# Fitting a nanobody to a bacterial UBP-type domain

This site on a bacterial UBP-type domain-containing protein poses a mixed chemical problem. Its strands present aromatic rings and small alanines among charged residues, and the nearby loops are largely polar. A binder has to cover nonpolar surface while compensating any charges it shields from water.

Target sequence: MDLDGACTHINALGAVTRPKKLECEDCIKIGADWVHLRTCQTCGGTRCCDSSPNRHASRHAKSSGHPVVSSAEPGERWLYCYPDDNAAEY

Starting nanobody (VHH): EVQLVESGGGVVQPGRSLRLSCAASGFTIRLNFMSWVRQAPGKGLEWIGDIYIGGILHYNPSLKSLVTISRDDSTNTLYLQMNSLRAEDTAIYYCAKKHGDDDDLFQLWGKGTLVTVSS

This is the structural model for those sequences.
Amino acid sequence: MDLDGACTHINALGAVTRPKKLECEDCIKIGADWVHLRTCQTCGGTRCCDSSPNRHASRHAKSSGHPVVSSAEPGERWLYCYPDDNAAEY
Amino acid sequence: EVQLVESGGGVVQPGRSLRLSCAASGFTIRLNFMSWVRQAPGKGLEWIGDIYIGGILHYNPSLKSLVTISRDDSTNTLYLQMNSLRAEDTAIYYCAKKHGDDDDLFQLWGKGTLVTVSS
């Protein structure tokens, strides 16, 4: 992609992966709540944001090395790169 | 340098409206998670609202009918419109940049602008 202000990790995406379900897959396993959802652009998993108690999306990015998430929230069209602390609208 | 500078505070009469500005330099507010917060004398911080990447707004339900957050991407400036001001709205008003992916921990704060609502 060639998005305004985007880092190389974001621009390396061919297309934006949509969530399969609107839930945090890791929170479900432990019965926890989330605030907002993010979908990993490498593996397609949907996990909770850093405002959430468990921060599953950023933990996944750190452990897996998968750098980029999209917002999975309705009406939001943006990408975020954890290692580069960089975002872009699409 | 990376900074936030609030302005537009002052003494206003009850019932009046006021618009605060927050000029950002060294980063692009459109691509960040930005917030307005306030602190009344002798009180803790009270969250007013957020503006997210893409212009998505979230408000404190207690204040939602009284405030409007907006931004001007061409001037890299965040605004807080406040209406029907009352004495309890007297506070120092701050804009802030959140850390990471919408972390509740604020990375950068302005110095604040004082609003005094007094007859």

Residues are numbered sequentially along each chain, not by an antibody scheme. Every structure and effect on binding here is a computational prediction, not a measurement. Each candidate is compared with the working design, the best one up to that point.

## Aspartate 102 to asparagine

Binder Asp102, in CDR3, hydrogen bonds to target Ser51, partly through the backbone. With this swap, predicted binding is essentially unchanged, and the starting design stays. Asn102 rests against target Asp50 while binder Asp103 picks up contact with Ser51, so the loop seems to trade contacts of similar value.

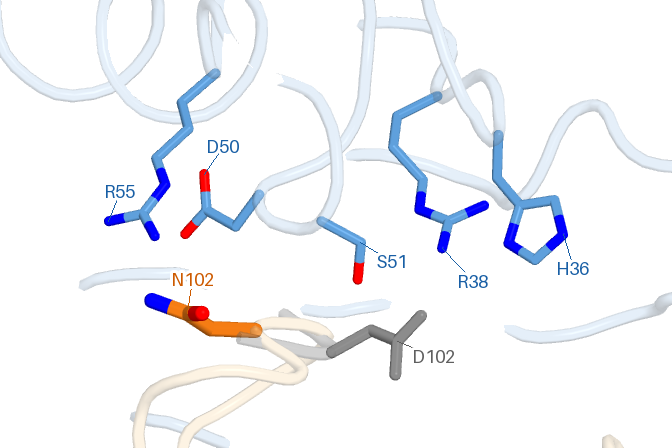
Aspartate 102 to asparagine, with the old side chain gray, the new one orange, and target residues including Asp50 and Ser51 blue. Each close-up shows one of several predicted models, with close polar atoms joined by dashes; the text goes by what most predictions agree on, which may be fewer bonds.

## Tyrosine 52 to arginine

Binder Tyr52, in CDR2, only grazes target His36. Arginine is predicted to destabilize the complex greatly. No reliable pose emerges, and such a slight original contact does not explain the size of the loss.

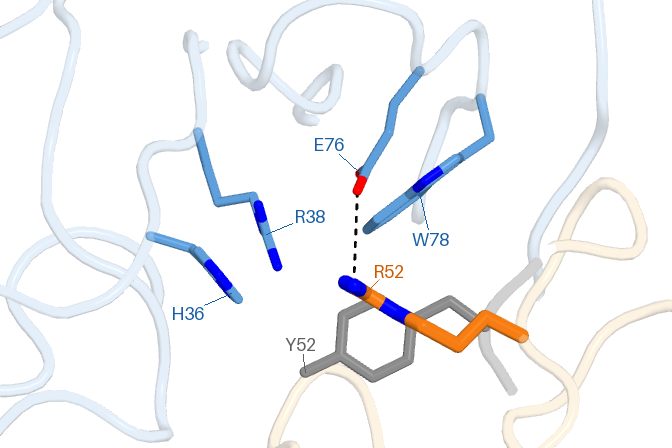
Tyrosine 52 to arginine, with target His36, Arg38, Glu76 and Trp78.

## Phenylalanine 33 to methionine

In CDR1, binder Phe33 lies against Trp78 on a target strand. Predicted affinity falls with methionine, and the binder's placement becomes uncertain. A flexible chain, though still hydrophobic, probably matches the flat indole less well than a ring does.

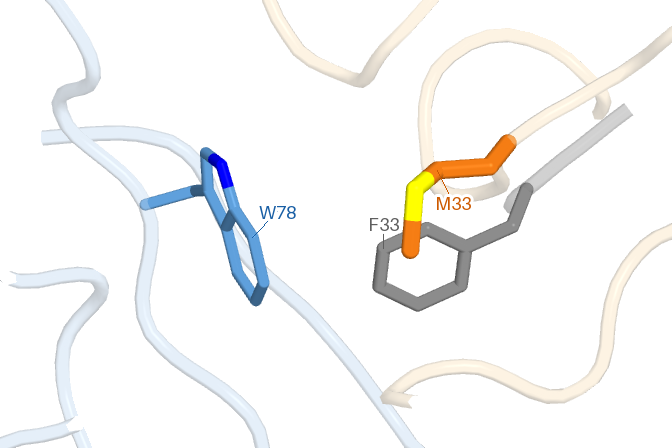
Phenylalanine 33 to methionine, beside target Trp78.

## Isoleucine 53 to glutamate and aspartate 103 to glycine

Binder Ile53, in CDR2, touches target Trp78, Ala87 and Glu89, while Asp103 in CDR3 pairs with target Arg55 and lies near Asp50. The modelled interface deteriorates sharply, leaving no trustworthy pose. A carboxylate beside Glu89 and a lost salt bridge are both plausible causes, and this candidate cannot separate them.

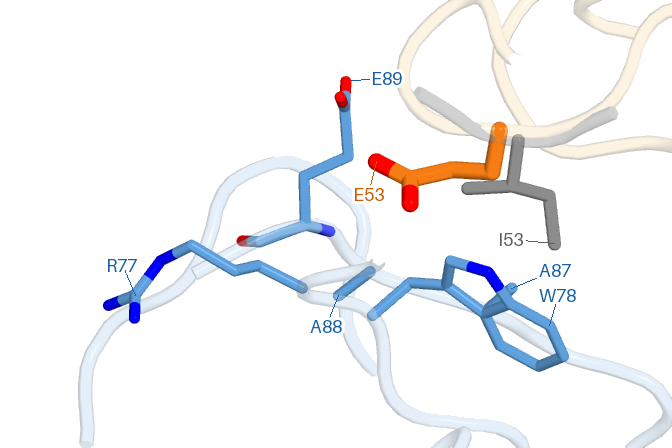
Isoleucine 53 to glutamate, laid onto the earlier design's pose, with target Trp78, Ala87 and Glu89.

## Isoleucine 56 to glutamate and aspartate 101 to asparagine

Binder Ile56, in CDR2, leans on target Glu76. Asp101 in CDR3 forms a salt bridge with target Arg38, hydrogen bonds to Tyr82 and the Asp50 backbone, and touches Tyr80. Together the swaps are expected to reduce affinity. The new contacts are uncertain, but repulsion from Glu76 or loss of the Arg38 pairing could be responsible.

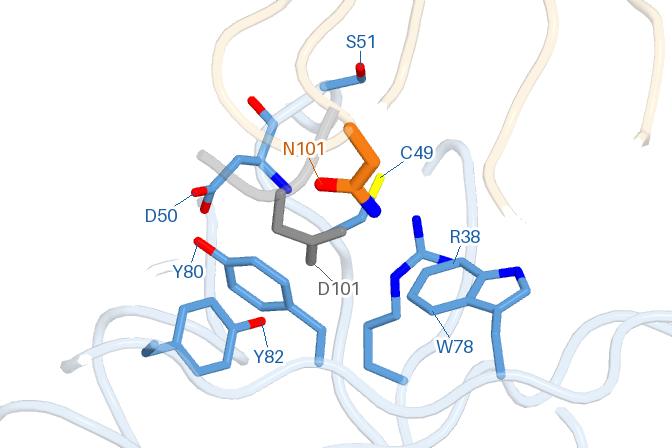
Aspartate 101 to asparagine, laid onto the earlier design's pose, with target Arg38, Asp50, Tyr80 and Tyr82.

## Arginine 30 to threonine and tyrosine 52 to valine

Binder Arg30, in CDR1, forms salt bridges with target Asp4 and Glu89, and binder Tyr52 brushes target His36. Predicted binding is greatly reduced, with no dependable arrangement of the chains. Threonine cannot supply the charge and valine removes a broad ring, so either or both may matter.

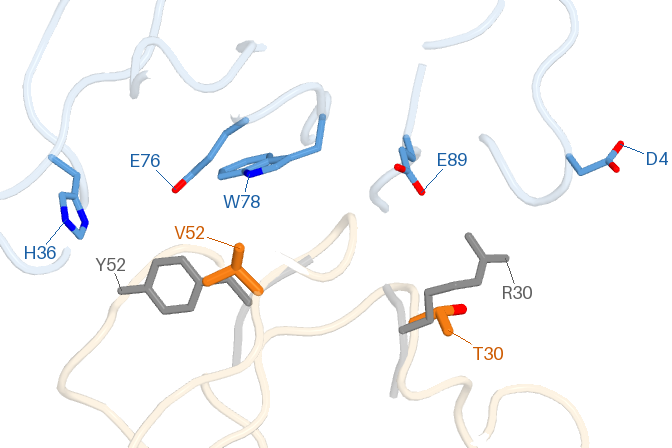
Arginine 30 to threonine and tyrosine 52 to valine, with target Asp4, His36, Trp78 and Glu89.

## Phenylalanine 33 to tyrosine

This swap adds a hydroxyl to the binder ring that meets target Trp78. It is predicted to destabilize the complex, and the pose is unresolved. Taken with the methionine result, this suggests a need for a ring with a nonpolar tip, perhaps because a hydroxyl finds neither room nor a partner.

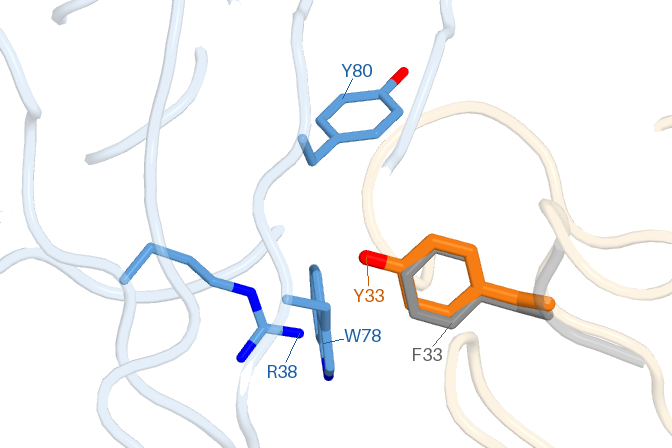
Phenylalanine 33 to tyrosine, with target Arg38, Trp78 and Tyr80.

## Aspartate 102 to glutamate

Here the binder acid that hydrogen bonds to target Ser51 grows by one methylene. Predicted affinity holds about level, so the swap is not kept. Glu102 hydrogen bonds to target His36 and Ser51, touches Cys49 and forms a salt bridge with Arg38. The cost of ordering and desolvating the longer side chain may cancel these gains.

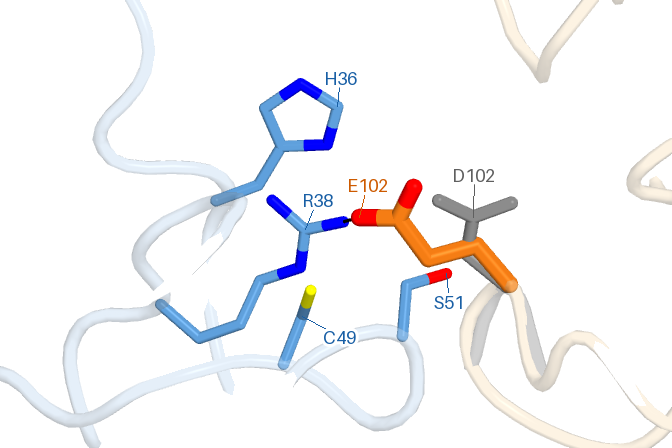
Aspartate 102 to glutamate, with target His36, Arg38, Cys49 and Ser51.

## Tyrosine 52 to histidine and aspartate 102 to tyrosine

Binder Tyr52 sits at the edge of target His36, and binder Asp102 bonds to target Ser51. Predicted binding is reduced when both change, and the complex cannot be placed with confidence. The smaller ring at 52 may pack poorly, or the bulky one at 102 may crowd a polar loop.

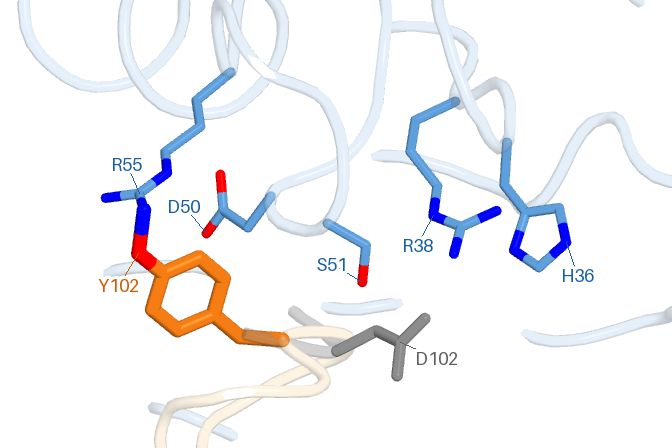
Aspartate 102 to tyrosine, with target His36, Arg38, Asp50, Ser51 and Arg55.

## Isoleucine 53 to leucine

Binder Ile53 contacts target Trp78, Ala87 and Glu89, and leucine moves its branch one carbon farther from the backbone. Predicted affinity rises sharply, and this becomes the working design.

Leu53 keeps those partners and also reaches target Ala88. In CDR3, Asp101 and Asp102 gain contact with target Cys49, and Asp102 pairs with target Arg38. Since the isomers are alike in size and hydrophobicity, shape is the likely reason: leucine may settle better against the strands and help seat the other loops.

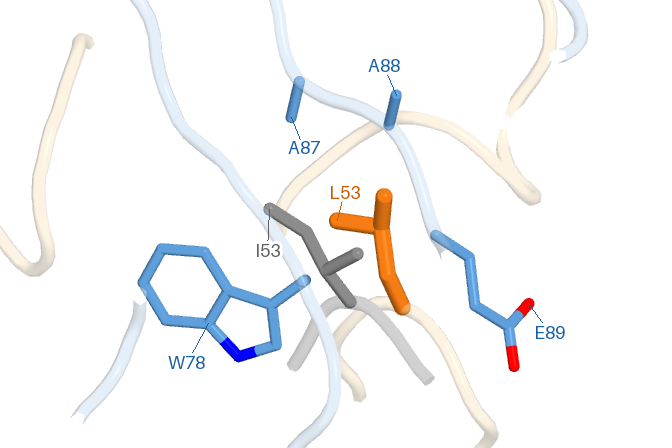
Isoleucine 53 to leucine, with target Trp78, Ala87, Ala88 and Glu89.

## Leucine 53 to isoleucine and histidine 99 to glycine

Binder Leu53 covers target Trp78 and Ala87 through Glu89, while His99 in CDR3 rests on and hydrogen bonds to target Asp85. The pair of swaps is expected to reduce affinity greatly.

Ile53 holds only Trp78 and Ala87, and Gly99 has no steady partner. Binder Phe33 loses target Tyr80 and Ala87, and binder Gly100 its backbone bond to Asp85. Gains elsewhere, including a salt bridge from binder Arg30 to Glu89, evidently fall short. Reverting position 53 probably contributes, given its effect alone, but the share of Gly99 is unknown.

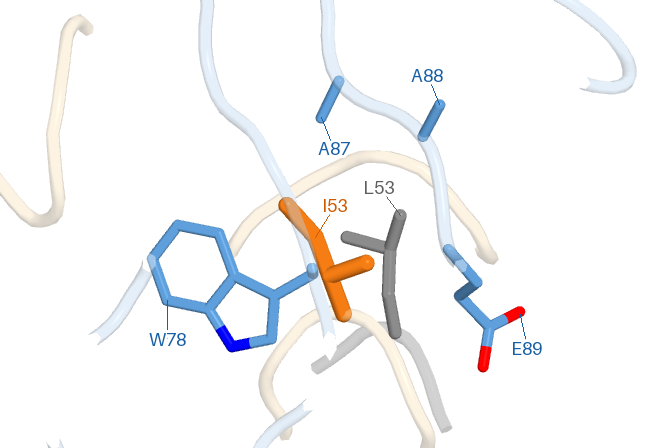
Leucine 53 to isoleucine, with target Trp78, Ala87, Ala88 and Glu89.

## Glycine 100 to isoleucine

Binder Gly100, in CDR3, makes a backbone hydrogen bond to target Asp85. Isoleucine leaves predicted binding about the same and is not carried forward. It lies against target Trp78 and Tyr80, but among other shifts binder Phe33 loses Tyr80 and Ala87. The two side chains may be competing for one patch.

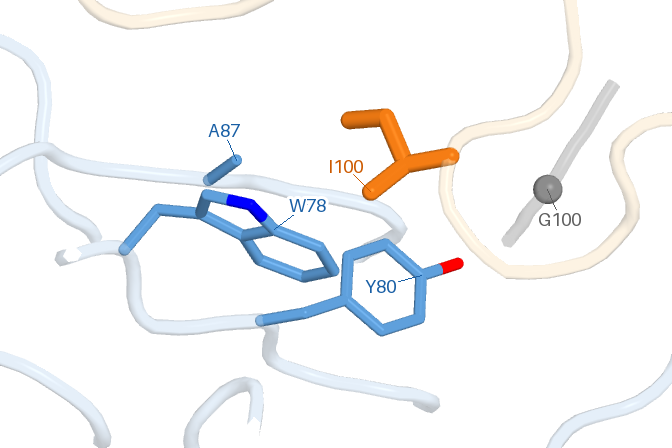
Glycine 100 to isoleucine, with the old binder laid onto the new pose, near target Trp78, Tyr80 and Ala87.

## Tyrosine 52 to arginine, with Leu53 present

In the current working design, binder Tyr52 has no persistent target contact. With arginine, predicted affinity falls steeply and no credible pose is found. Direct contacts cannot account for this, though the ring may support neighboring binder residues, or the added charge may be unwelcome.

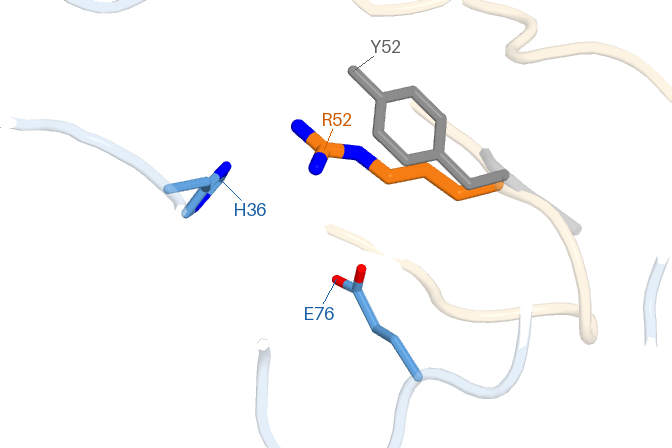
Tyrosine 52 to arginine, near target His36 and Glu76.

## Histidine 58 to tyrosine and aspartate 102 to asparagine

Binder His58, in CDR2, rests against target His36. Binder Asp102 now hydrogen bonds to target His36 and Ser51, pairs with Arg38 and touches Cys49. The modelled interface improves, and both swaps join Leu53 in the working design.

Tyr58 keeps His36 and adds a hydrogen bond to target Glu76, while Asn102 touches target Asp50 and bonds to Arg55. Binder Tyr52 now meets target Trp78. Binder Asp101 and Asp103 gain bonds to Ser51, although Asp101 gives up Cys49, Tyr80 and its backbone bond to Asp50. Tyrosine's longer reach is a tempting explanation, since Asn102 alone changes little in the starting design, but neither swap is isolated in this background.

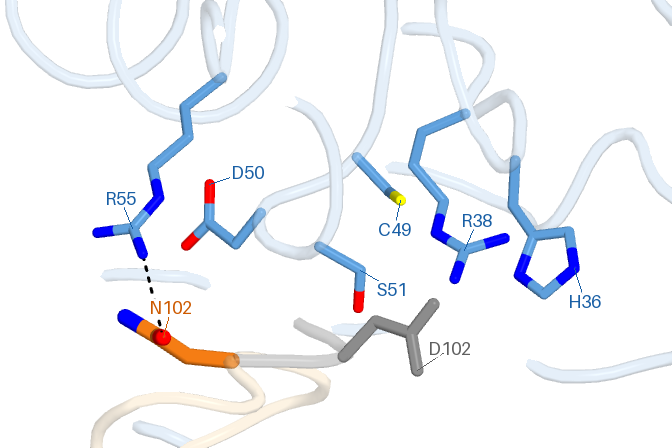
Aspartate 102 to asparagine, with target His36, Arg38, Asp50, Ser51 and Arg55.

## Tyrosine 52 to arginine, with Tyr58 and Asn102 present

Binder Tyr52 starts out against target Trp78 this time. The swap is predicted to destabilize the complex severely. Arg52 sits close to target Arg38, binder Phe33 loses target Tyr80 and Ala87, and binder Asp101 loses its backbone bond to target Ser51. Replacing a ring with a positive charge near Arg38 could explain the result in all three backgrounds.

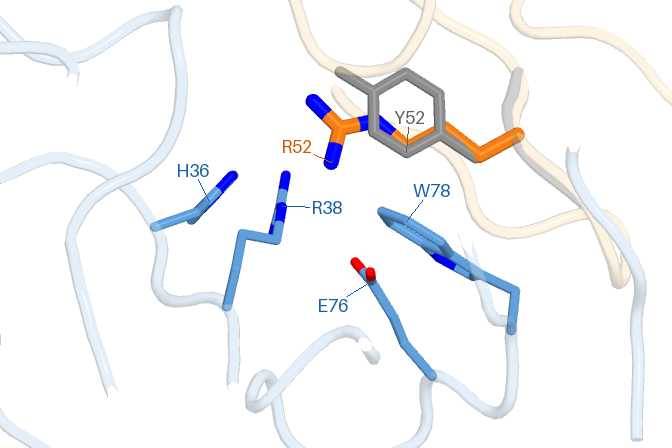
Tyrosine 52 to arginine, among target His36, Arg38, Glu76 and Trp78.

## Leucine 53 to isoleucine and histidine 99 to glycine, with Tyr58 and Asn102 present

Binder Leu53 still spans target Trp78 and Ala87 through Glu89, and binder His99 bonds to target Asp85. Predicted binding is much reduced, so the working design stands.

Ile53 retains all of leucine's partners, while Gly99 hardly reaches Asp85. Binder Phe33 loses target Tyr80, Asn102 loses target Arg55, and Asp101 trades target Ser51 for Tyr80 and Tyr82. Poorer fit against the same neighbors, the missing histidine or a looser CDR3 could each contribute.

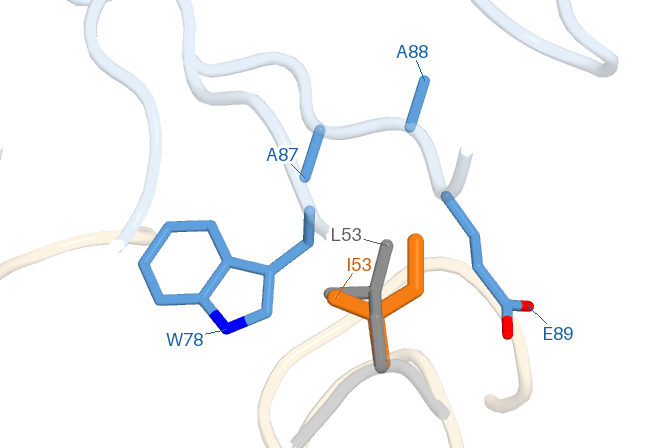
Leucine 53 to isoleucine, against target Trp78, Ala87, Ala88 and Glu89.

## What this target wants from a binder

The best design overall carries isoleucine 53 to leucine, histidine 58 to tyrosine and aspartate 102 to asparagine. Its predicted binding is greatly improved over the start, and its interface is modelled with confidence.

Final sequence: EVQLVESGGGVVQPGRSLRLSCAASGFTIRLNFMSWVRQAPGKGLEWIGDIYLGGILYYNPSLKSLVTISRDDSTNTLYLQMNSLRAEDTAIYYCAKKHGDNDDLFQLWGKGTLVTVSS

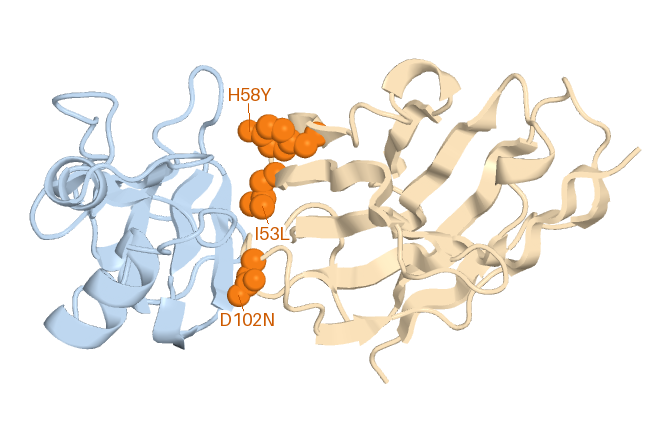
The whole final complex, with the target pale blue, the binder pale orange and side chains that differ from the start as orange spheres.

The predictions favor a closely fitted cluster around target Trp78, made of binder Phe33, Tyr52 and Leu53. Shape matters here, and leucine at 53 gives the clearest gain from a single swap.

Around that cluster, the favored design pairs binder Arg30 with target Asp4, Asp101 with target Arg38 and Asp104 with target Arg55. Binder Tyr58 hydrogen bonds to target Glu76, and binder His99, Gly100 and Gln107 to target Asp85. The separate value of most of these contacts is untested. Binder position 102 tolerates aspartate, glutamate or asparagine, and position 100 tolerates isoleucine.

The predictions argue against arginine at 52, methionine or tyrosine at 33, and isoleucine at 53. With less certainty, since the evidence comes from paired swaps, they also discourage acids at 53 and 56, which face target glutamates, and the removal of binder Arg30, His99, Asp101 or Asp103.